# Substitutions at the interface of a nanobody and an HD domain-containing protein

A leucine in a helical part of the target offers a binder a greasy side chain and a backbone available for hydrogen bonding, with an acidic neighbour on either side. It belongs to an HD domain-containing protein from Bacillaceae, of which the sequence studied may be a single domain. The binder was a nanobody of 122 residues.

Target sequence: MANEQVLTAQQVIDKAREYLSAEHIQFIERAYEYAENAHKEQYRKSGEPYIIHPIQVAGILVDLEMDPSTIAGGFLHDVVEDTDVTLQDLKRAF

Starting nanobody: QVQLVESGGGSVQAGGSLRLSCAASGSNFSDLNFGWYRQAPGKQRELVAAILSNGATYYADFVKGRFTISRDNAKNTVYLQMNSLKPEDTAVYYCKAVYIEEGEEPRILSYWGQGTQVTVSS

In silico complex, binder last:
Amino acid sequence: MANEQVLTAQQVIDKAREYLSAEHIQFIERAYEYAENAHKEQYRKSGEPYIIHPIQVAGILVDLEMDPSTIAGGFLHDVVEDTDVTLQDLKRAF
Amino acid sequence: QVQLVESGGGSVQAGGSLRLSCAASGSNFSDLNFGWYRQAPGKQRELVAAILSNGATYYADFVKGRFTISRDNAKNTVYLQMNSLKPEDTAVYYCKAVYIEEGEEPRILSYWGQGTQVTVSS
Repeated sequence: MANEQVLTAQQVIDKAREYLSAEHIQFIERAYEYAENAHKEQYRKSGEPYIIHPIQVAGILVDLEMDPSTIAGGFLHDVVEDTDVTLQDLKRAF
Repeated sequence: QVQLVESGGGSVQAGGSLRLSCAASGSNFSDLNFGWYRQAPGKQRELVAAILSNGATYYADFVKGRFTISRDNAKNTVYLQMNSLKPEDTAVYYCKAVYIEEGEEPRILSYWGQGTQVTVSS
């Protein structure tokens, strides 16, 4: 049973730097920070912070060398469904 | 460890079709995420299409609806159906599998196939 293993957002972003421009990396960092804040008080059934899930999704997308919009979508994909953030809030921020 | 074997490449005239297959072994297929990539001589490798373990699909802009990625979990195989082929689609096509290995230090693991040549003549 996985216990304290955490793929970090920094590891994901560092890997993305290998093929994305600094401007695209800033965009992805904004998406991560938005998602982290939106999920700030959420936890999974196992007790770890919910943000771990979007980080794992984004990590897979980065390893597949996806475009910046898709990676940002990985970080943000549950924000509207699982937090009090609305679609209008996301459009305003991005 | 995961092993990937591509097949289905070959020569075809412009406007033709090919179906590439990527057979996977050595891990739980339903947990794998896949990408098809291509590399033409003198160019950088580029993503063509991806399909995630949950079935979500992604396509590069140059595909423009001509290619379809799919997976068959019962056959442990991912497909790339390529229609309306153009000479600029000529490349070696590679399959890649990606997953997260859980544990004390989680890692993103990836594995590549050997590649299959696709040649489209005008």

All structures and effects on binding described here were computed, not measured. Numbering runs sequentially along each chain rather than by an antibody scheme, and all substitutions are in the binder.

In the starting model, the binder's framework Y37 packed on that leucine, target L64, and hydrogen-bonded to its backbone. Binder K96 and R45 formed salt bridges with target D63 and E65, respectively. CDR2 lay against target L61, M66 and T70, while CDR3 covered target L7, Q56, G59 and I60. This design served as the current lead until a variant surpassed it.

## G35L + I108N

The G35L + I108N variant probably bound far more loosely than the current lead. Binder G35, in CDR1, had grazed target L64, and I108, in CDR3, had packed on target L7, G59 and D63. No reliable complex emerged. Added bulk at 35 or a polar amide on a largely nonpolar patch could have been responsible.

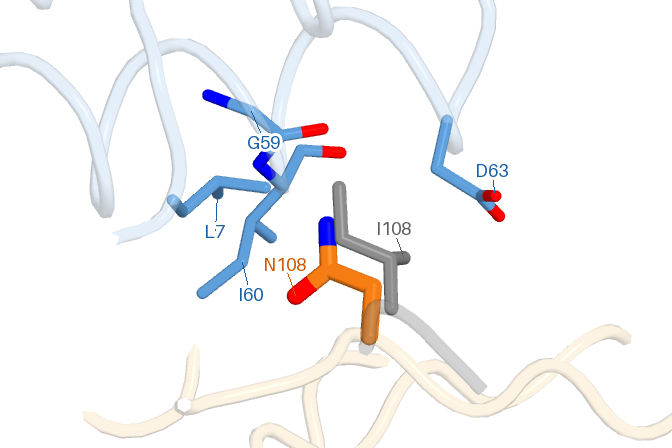
I108N laid onto the earlier pose near target L7, G59, I60 and D63, with the old side chain gray, the new one orange and target residues blue. Each close-up shows one of several predicted models, with close polar atoms joined by dashes; the text goes by what most predictions agree on, which may be fewer bonds.

## L52A + G103K

Predicted binding of the L52A + G103K variant was severely impaired. Binder L52, in CDR2, had rested on target L61, whereas G103, in CDR3, had no stable partner. The variant could not be placed with confidence, perhaps because alanine was too short to maintain the leucine contact.

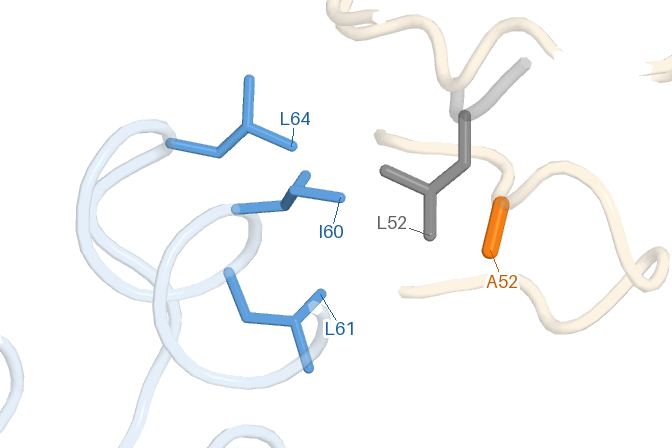
L52A beside target I60, L61 and L64.

## L52A + S110A

Against the current lead, L52A + S110A was probably much the weaker binder. Binder S110, in CDR3, had only brushed target D63, and the pose again became uncertain. The recurrence of L52A cast suspicion on lost hydrophobic packing, although that substitution was never tested alone.

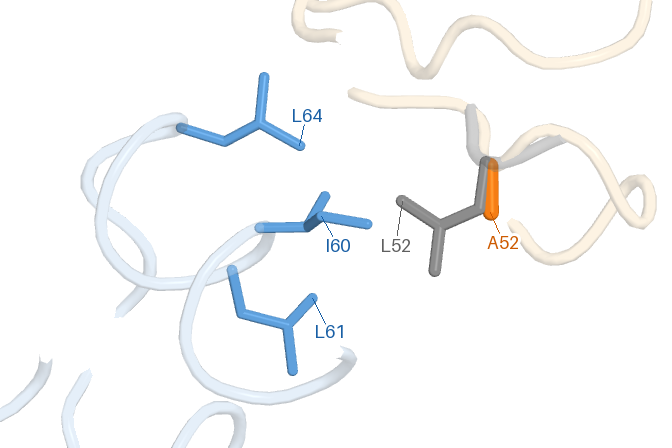
L52A laid onto the earlier pose near target I60, L61 and L64.

## G35F + E102Q + G103A

For G35F + E102Q + G103A, predicted binding deteriorated sharply. Binder E102 had skimmed target Q56, so little direct contact was at stake, yet no dependable pose remained. A phenyl ring at 35 may have crowded target L64, or the other substitutions may have reshaped CDR3.

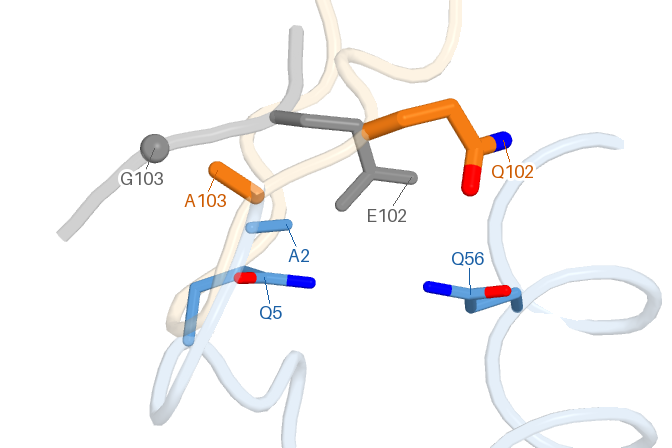
E102Q and G103A laid onto the earlier pose near target A2, Q5 and Q56.

## G35D + L52F

With G35D + L52F, the nanobody was expected to bind far worse. The model found no settled arrangement. Aspartate would have brought a charge beside target L64, and phenylalanine a broad, rigid ring against target L61, each a plausible mismatch.

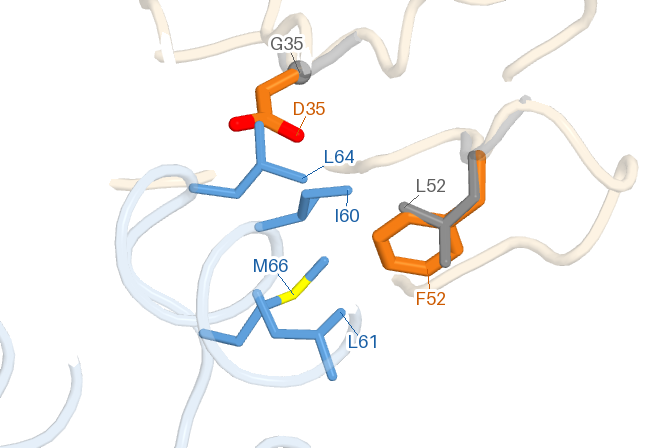
L52F and G35D laid onto the earlier pose near target I60, L61, L64 and M66.

## E105P + R107S + I108L

Predicted affinity after E105P + R107S + I108L was improved. Binder E105 had scarcely reached target Q5, and R107 had lacked a steady partner. Now P105 packed on target V6 and T8, and S107 hydrogen-bonded to target E4. Binder L108 kept the old packing, added target I60 and formed a backbone hydrogen bond with target Q5, while P106 bonded to the backbone of target L7 and packed on target Q56.

CDR3 thus lay along the target's N-terminal strand, possibly steadied by the new proline. This apparently outweighed the loss of binder A50's packing on target M66 and the approach of binder E101 to the like-charged target E4. The three substitutions were carried forward together.

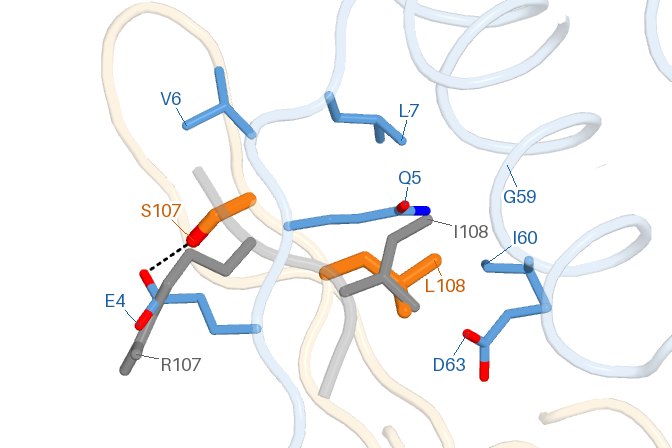
I108L and R107S beside target E4, Q5, V6, L7, G59, I60 and D63.

## F34V + Y58H

The F34V + Y58H variant was probably indistinguishable from the current lead. Binder position 34, in CDR1, remained marginal to target L64. In CDR2, H58 kept the tyrosine's contact with target M66 and also reached target T70, while binder Y37 regained packing on target L64. These additions brought no evident benefit, and the current lead was retained.

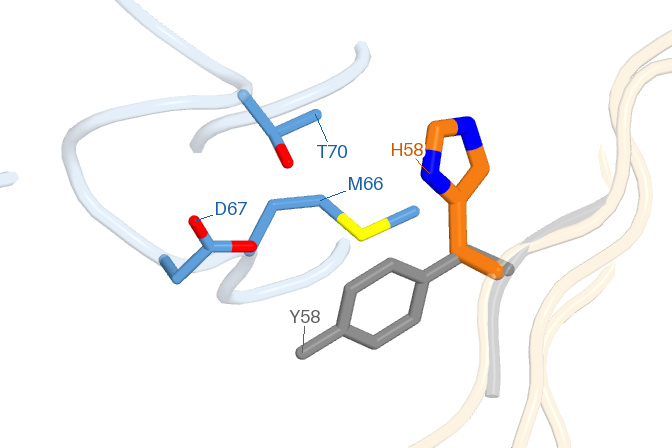
Y58H beside target M66, D67 and T70.

## A50F + Y58F + E101Y

In the model, binding of A50F + Y58F + E101Y was greatly impaired. Although E101Y removed a charge near target E4, no credible pose survived. Binder A50 had lain at the edge of target L64 and M66, where a ring may not have fitted. This seemed a likelier cause than the lost hydroxyl at 58, but the effects were not separated.

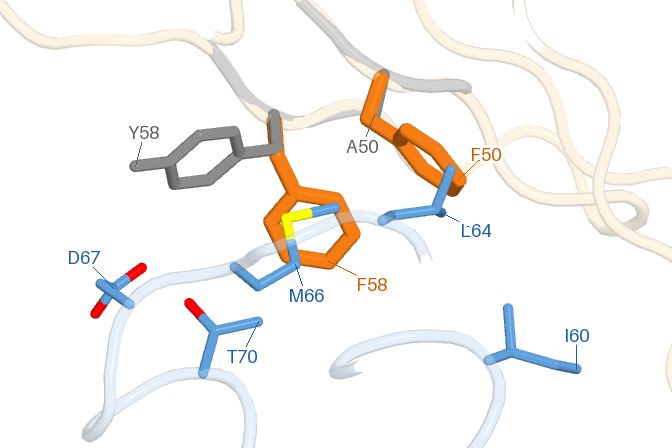
Y58F and A50F laid onto the earlier pose near target I60, L64, M66, D67 and T70.

## F34L + L52E + S107N

Relative to the current lead, F34L + L52E + S107N was probably a far weaker binder. Its placement was unresolved. Glutamate at 52 would have set a charge against target L61, and asparagine at 107 may have disturbed the serine's hydrogen bond to target E4.

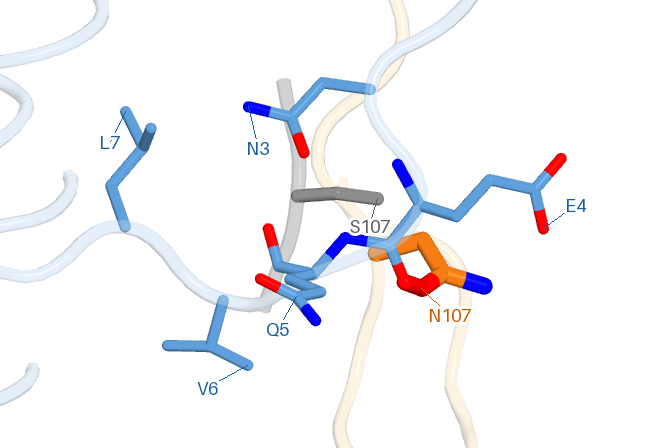
S107N beside target N3, E4, Q5, V6 and L7.

## N33L + L52R + L109I

For N33L + L52R + L109I, binding probably deteriorated markedly. Binder N33, in CDR1, had packed on target I60, and L109, in CDR3, on target E4. The complex could no longer be modelled reliably. Since glutamate had fared similarly at 52, a charge of either sign appeared ill suited to target L61.

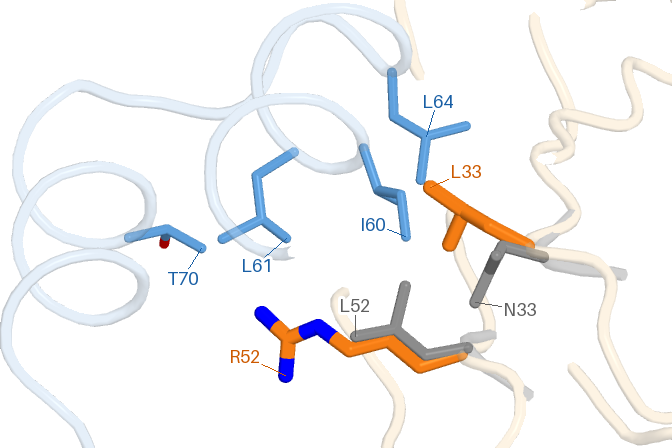
L52R and N33L laid onto the earlier pose near target I60, L61, L64 and T70.

## G35P + S110G

As for G35P + S110G, the binder was predicted to end up binding much worse. In the current lead, binder S110 shared a backbone hydrogen bond with target N3, but the variant had no well-defined pose. Glycine could have loosened that part of CDR3, and proline, lacking an amide hydrogen, could have distorted the backbone at 35.

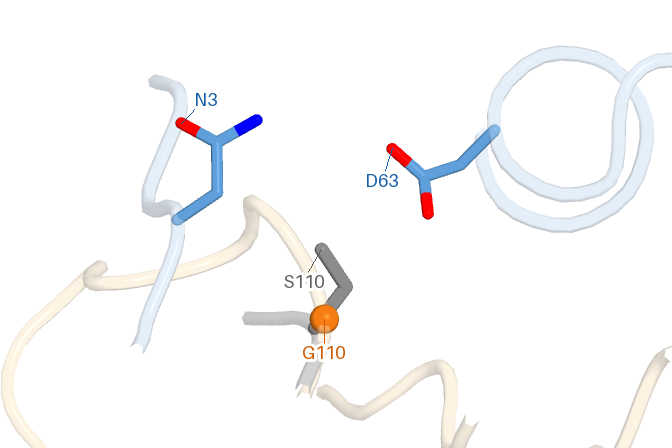
S110G laid onto the earlier pose near target N3 and D63.

## Y58S + I100L

Computed affinity rose after Y58S + I100L. Binder S58 still touched target M66, so a ring was dispensable there. In CDR3, L100 kept target Q56 but exchanged target I60 for H53. The binder's framework L47 now packed on target L64 and E65, and A50 on target L64.

Binder Y37 and K96 lost their hydrogen bonds to the target backbone, and V98 left target D63. The pattern suggested that the nanobody had reseated itself into a better overall fit, which neither substitution could claim alone. This variant became the current lead.

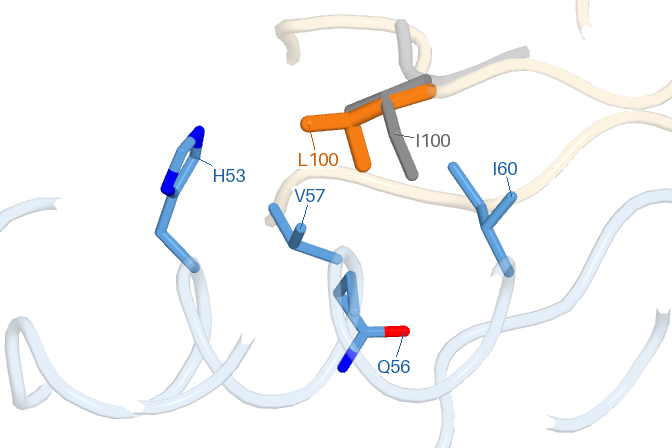
I100L beside target H53, Q56, V57 and I60, with the old binder laid onto the new pose.

## L52F + G103Q

The L52F + G103Q variant was probably far looser than the current lead. Binder F52 added target L64 to the leucine's contacts with target L61 and M66. However, Q103 lost the backbone hydrogen bond that G103 now made to target R44, binder L100 left target H53, and L108 left target Q56. Extra packing in CDR2 evidently did not compensate for a less engaged CDR3, whose turn may have needed glycine.

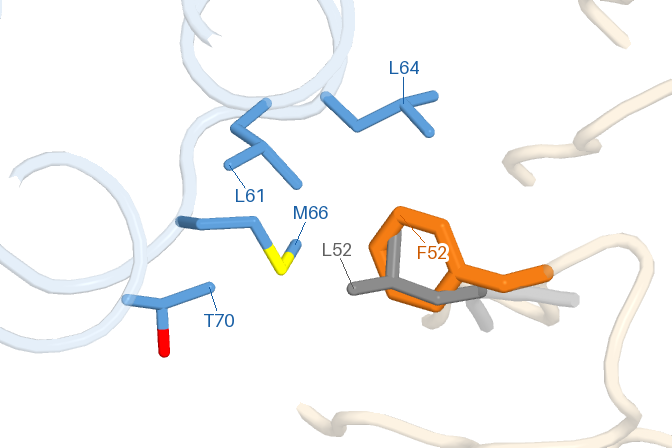
L52F beside target L61, L64, M66 and T70.

## N33Y + S107M + L109F

Modelled binding of N33Y + S107M + L109F was impaired. Binder Y33 reached target L64 as well as I60, and F109 stayed on target E4. Binder M107 gained packing on target V6 but could not reproduce the serine's hydrogen bond to target E4, and L108 slipped off target G59. The larger side chains seemed a poor exchange for these interactions.

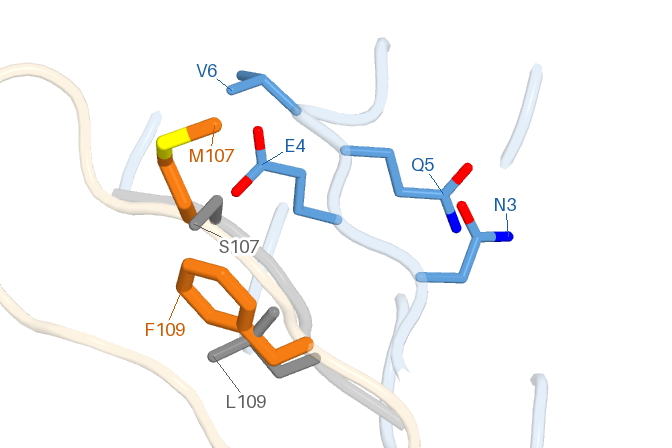
S107M and L109F beside target N3, E4, Q5 and V6.

## P106N + L108S

Compared with the current lead, P106N + L108S was probably by far the weaker binder. Binder P106 had packed on target R44, I52, H53 and Q56, and L108 on target L7, Q56, G59 and I60. With both made polar, no convincing pose was found, consistent with this stretch acting as a hydrophobic anchor.

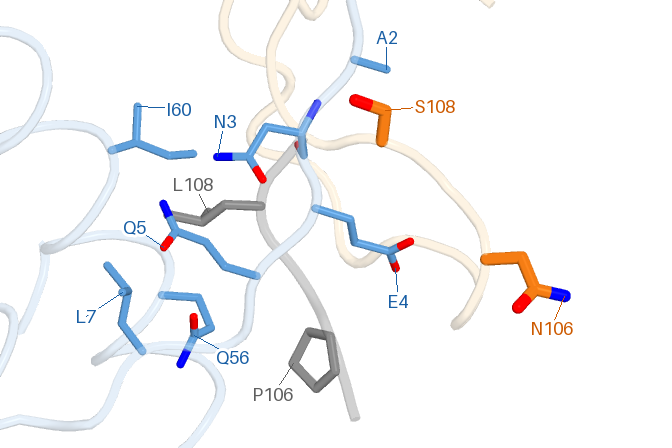
L108S and P106N laid onto the earlier pose near target E4, Q5, L7, Q56 and I60.

## F34L + L109H

For F34L + L109H, binding probably deteriorated. Both positions kept their contacts, 34 faintly with target L64 and 109 with target E4. Elsewhere, binder L47 lost target L64, while L100 lost its packing on target H53 and E102 its hydrogen bond to that histidine. The local contacts did not explain these more distant losses.

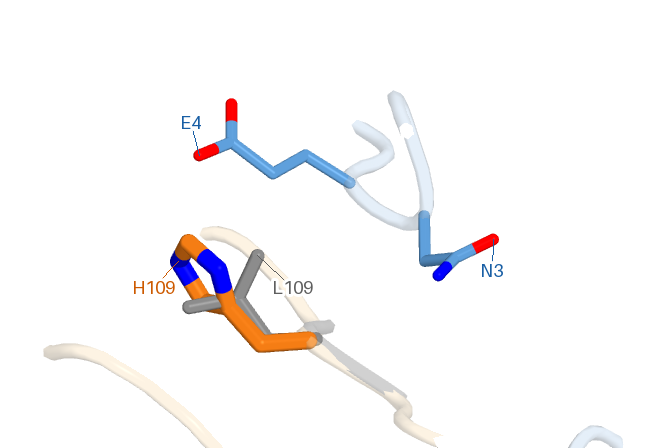
L109H beside target N3 and E4, with the old binder laid onto the new pose.

## G35H + K96N + L100E

With G35H + K96N + L100E, the nanobody was expected to bind very much worse. No trustworthy complex was obtained. Asparagine could not preserve binder K96's salt bridge with target D63, glutamate replaced a leucine packed on target H53 and Q56, and histidine added bulk near target L64. Any of these might have sufficed.

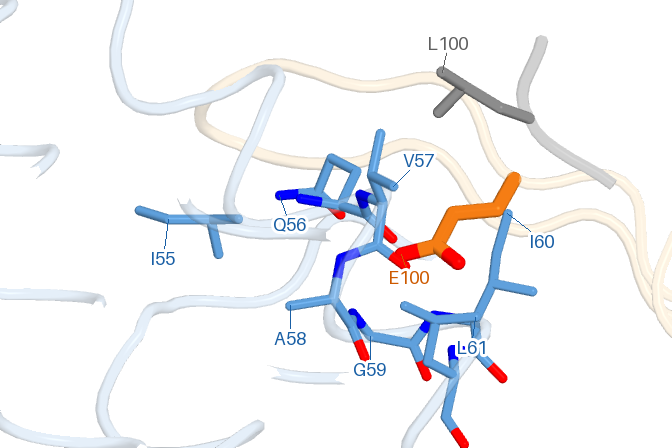
L100E laid onto the earlier pose near target Q56, V57, I60 and L61.

## L52I + L108I

Predicted affinity after L52I + L108I was improved. Binder I52 retained target L61 and M66. Binder I108, a return to the starting residue, kept the leucine's packing and its backbone bond to target Q5. The only gain was a hydrogen bond from binder S58 to the backbone of target E65, perhaps permitted by a subtle change in side-chain shape. Both substitutions were kept.

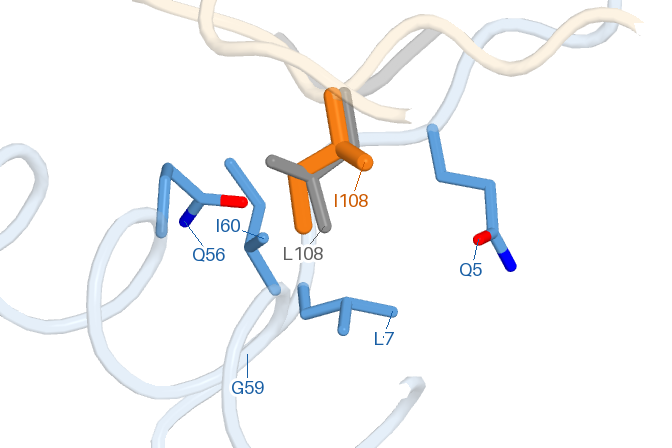
L108I beside target Q5, L7, Q56, G59 and I60.

## The resulting design

The L52I + L108I variant was the best overall, with a confidently modelled interface and far better predicted binding than the start. It differed from the starting nanobody by L52I + Y58S + I100L + E105P + R107S.

Final sequence: QVQLVESGGGSVQAGGSLRLSCAASGSNFSDLNFGWYRQAPGKQRELVAAIISNGATSYADFVKGRFTISRDNAKNTVYLQMNSLKPEDTAVYYCKAVYLEEGEPPSILSYWGQGTQVTVSS

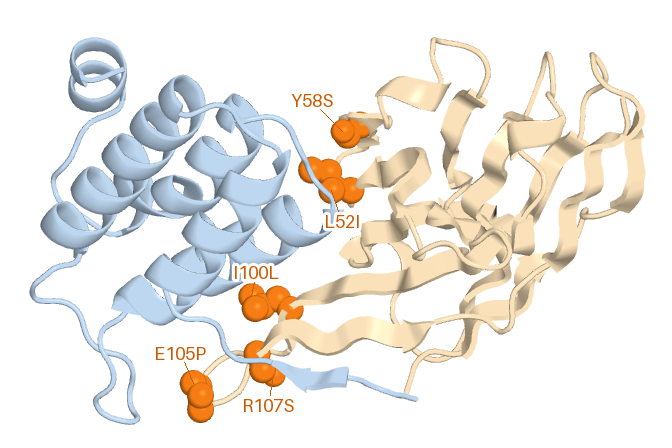
The final complex, with the target pale blue, the binder pale orange and side chains differing from the start as orange spheres.

## What the predictions favored

Because substitutions were always combined, preferences at single positions remained inferences. The predictions favored medium-sized aliphatic side chains on the target's helical surface: leucine or isoleucine at binder 52 against target L61 and M66, the same at 108 against target L7, G59 and I60, and leucine at 100 against target H53 and Q56. Binder L47 and A50 covered target L64, and a serine sufficed at 58.

The favored CDR3 also followed the target's N-terminal strand, with prolines at 105 and 106, a serine at 107 bonded to target E4, and backbone bonds from 108 and 110 to target Q5 and N3. Charges were matched with partners, binder K96 with target D63 and binder E102 and E104 with target R44.

The predictions argued against replacing binder G35 or G103, placing alanine, an aromatic ring or a charge at 52, making 106 or 108 polar, or putting rings at 50 or 109. On this target, additional bulk was less promising than compact side chains that left the hydrogen bonds of CDR3 intact.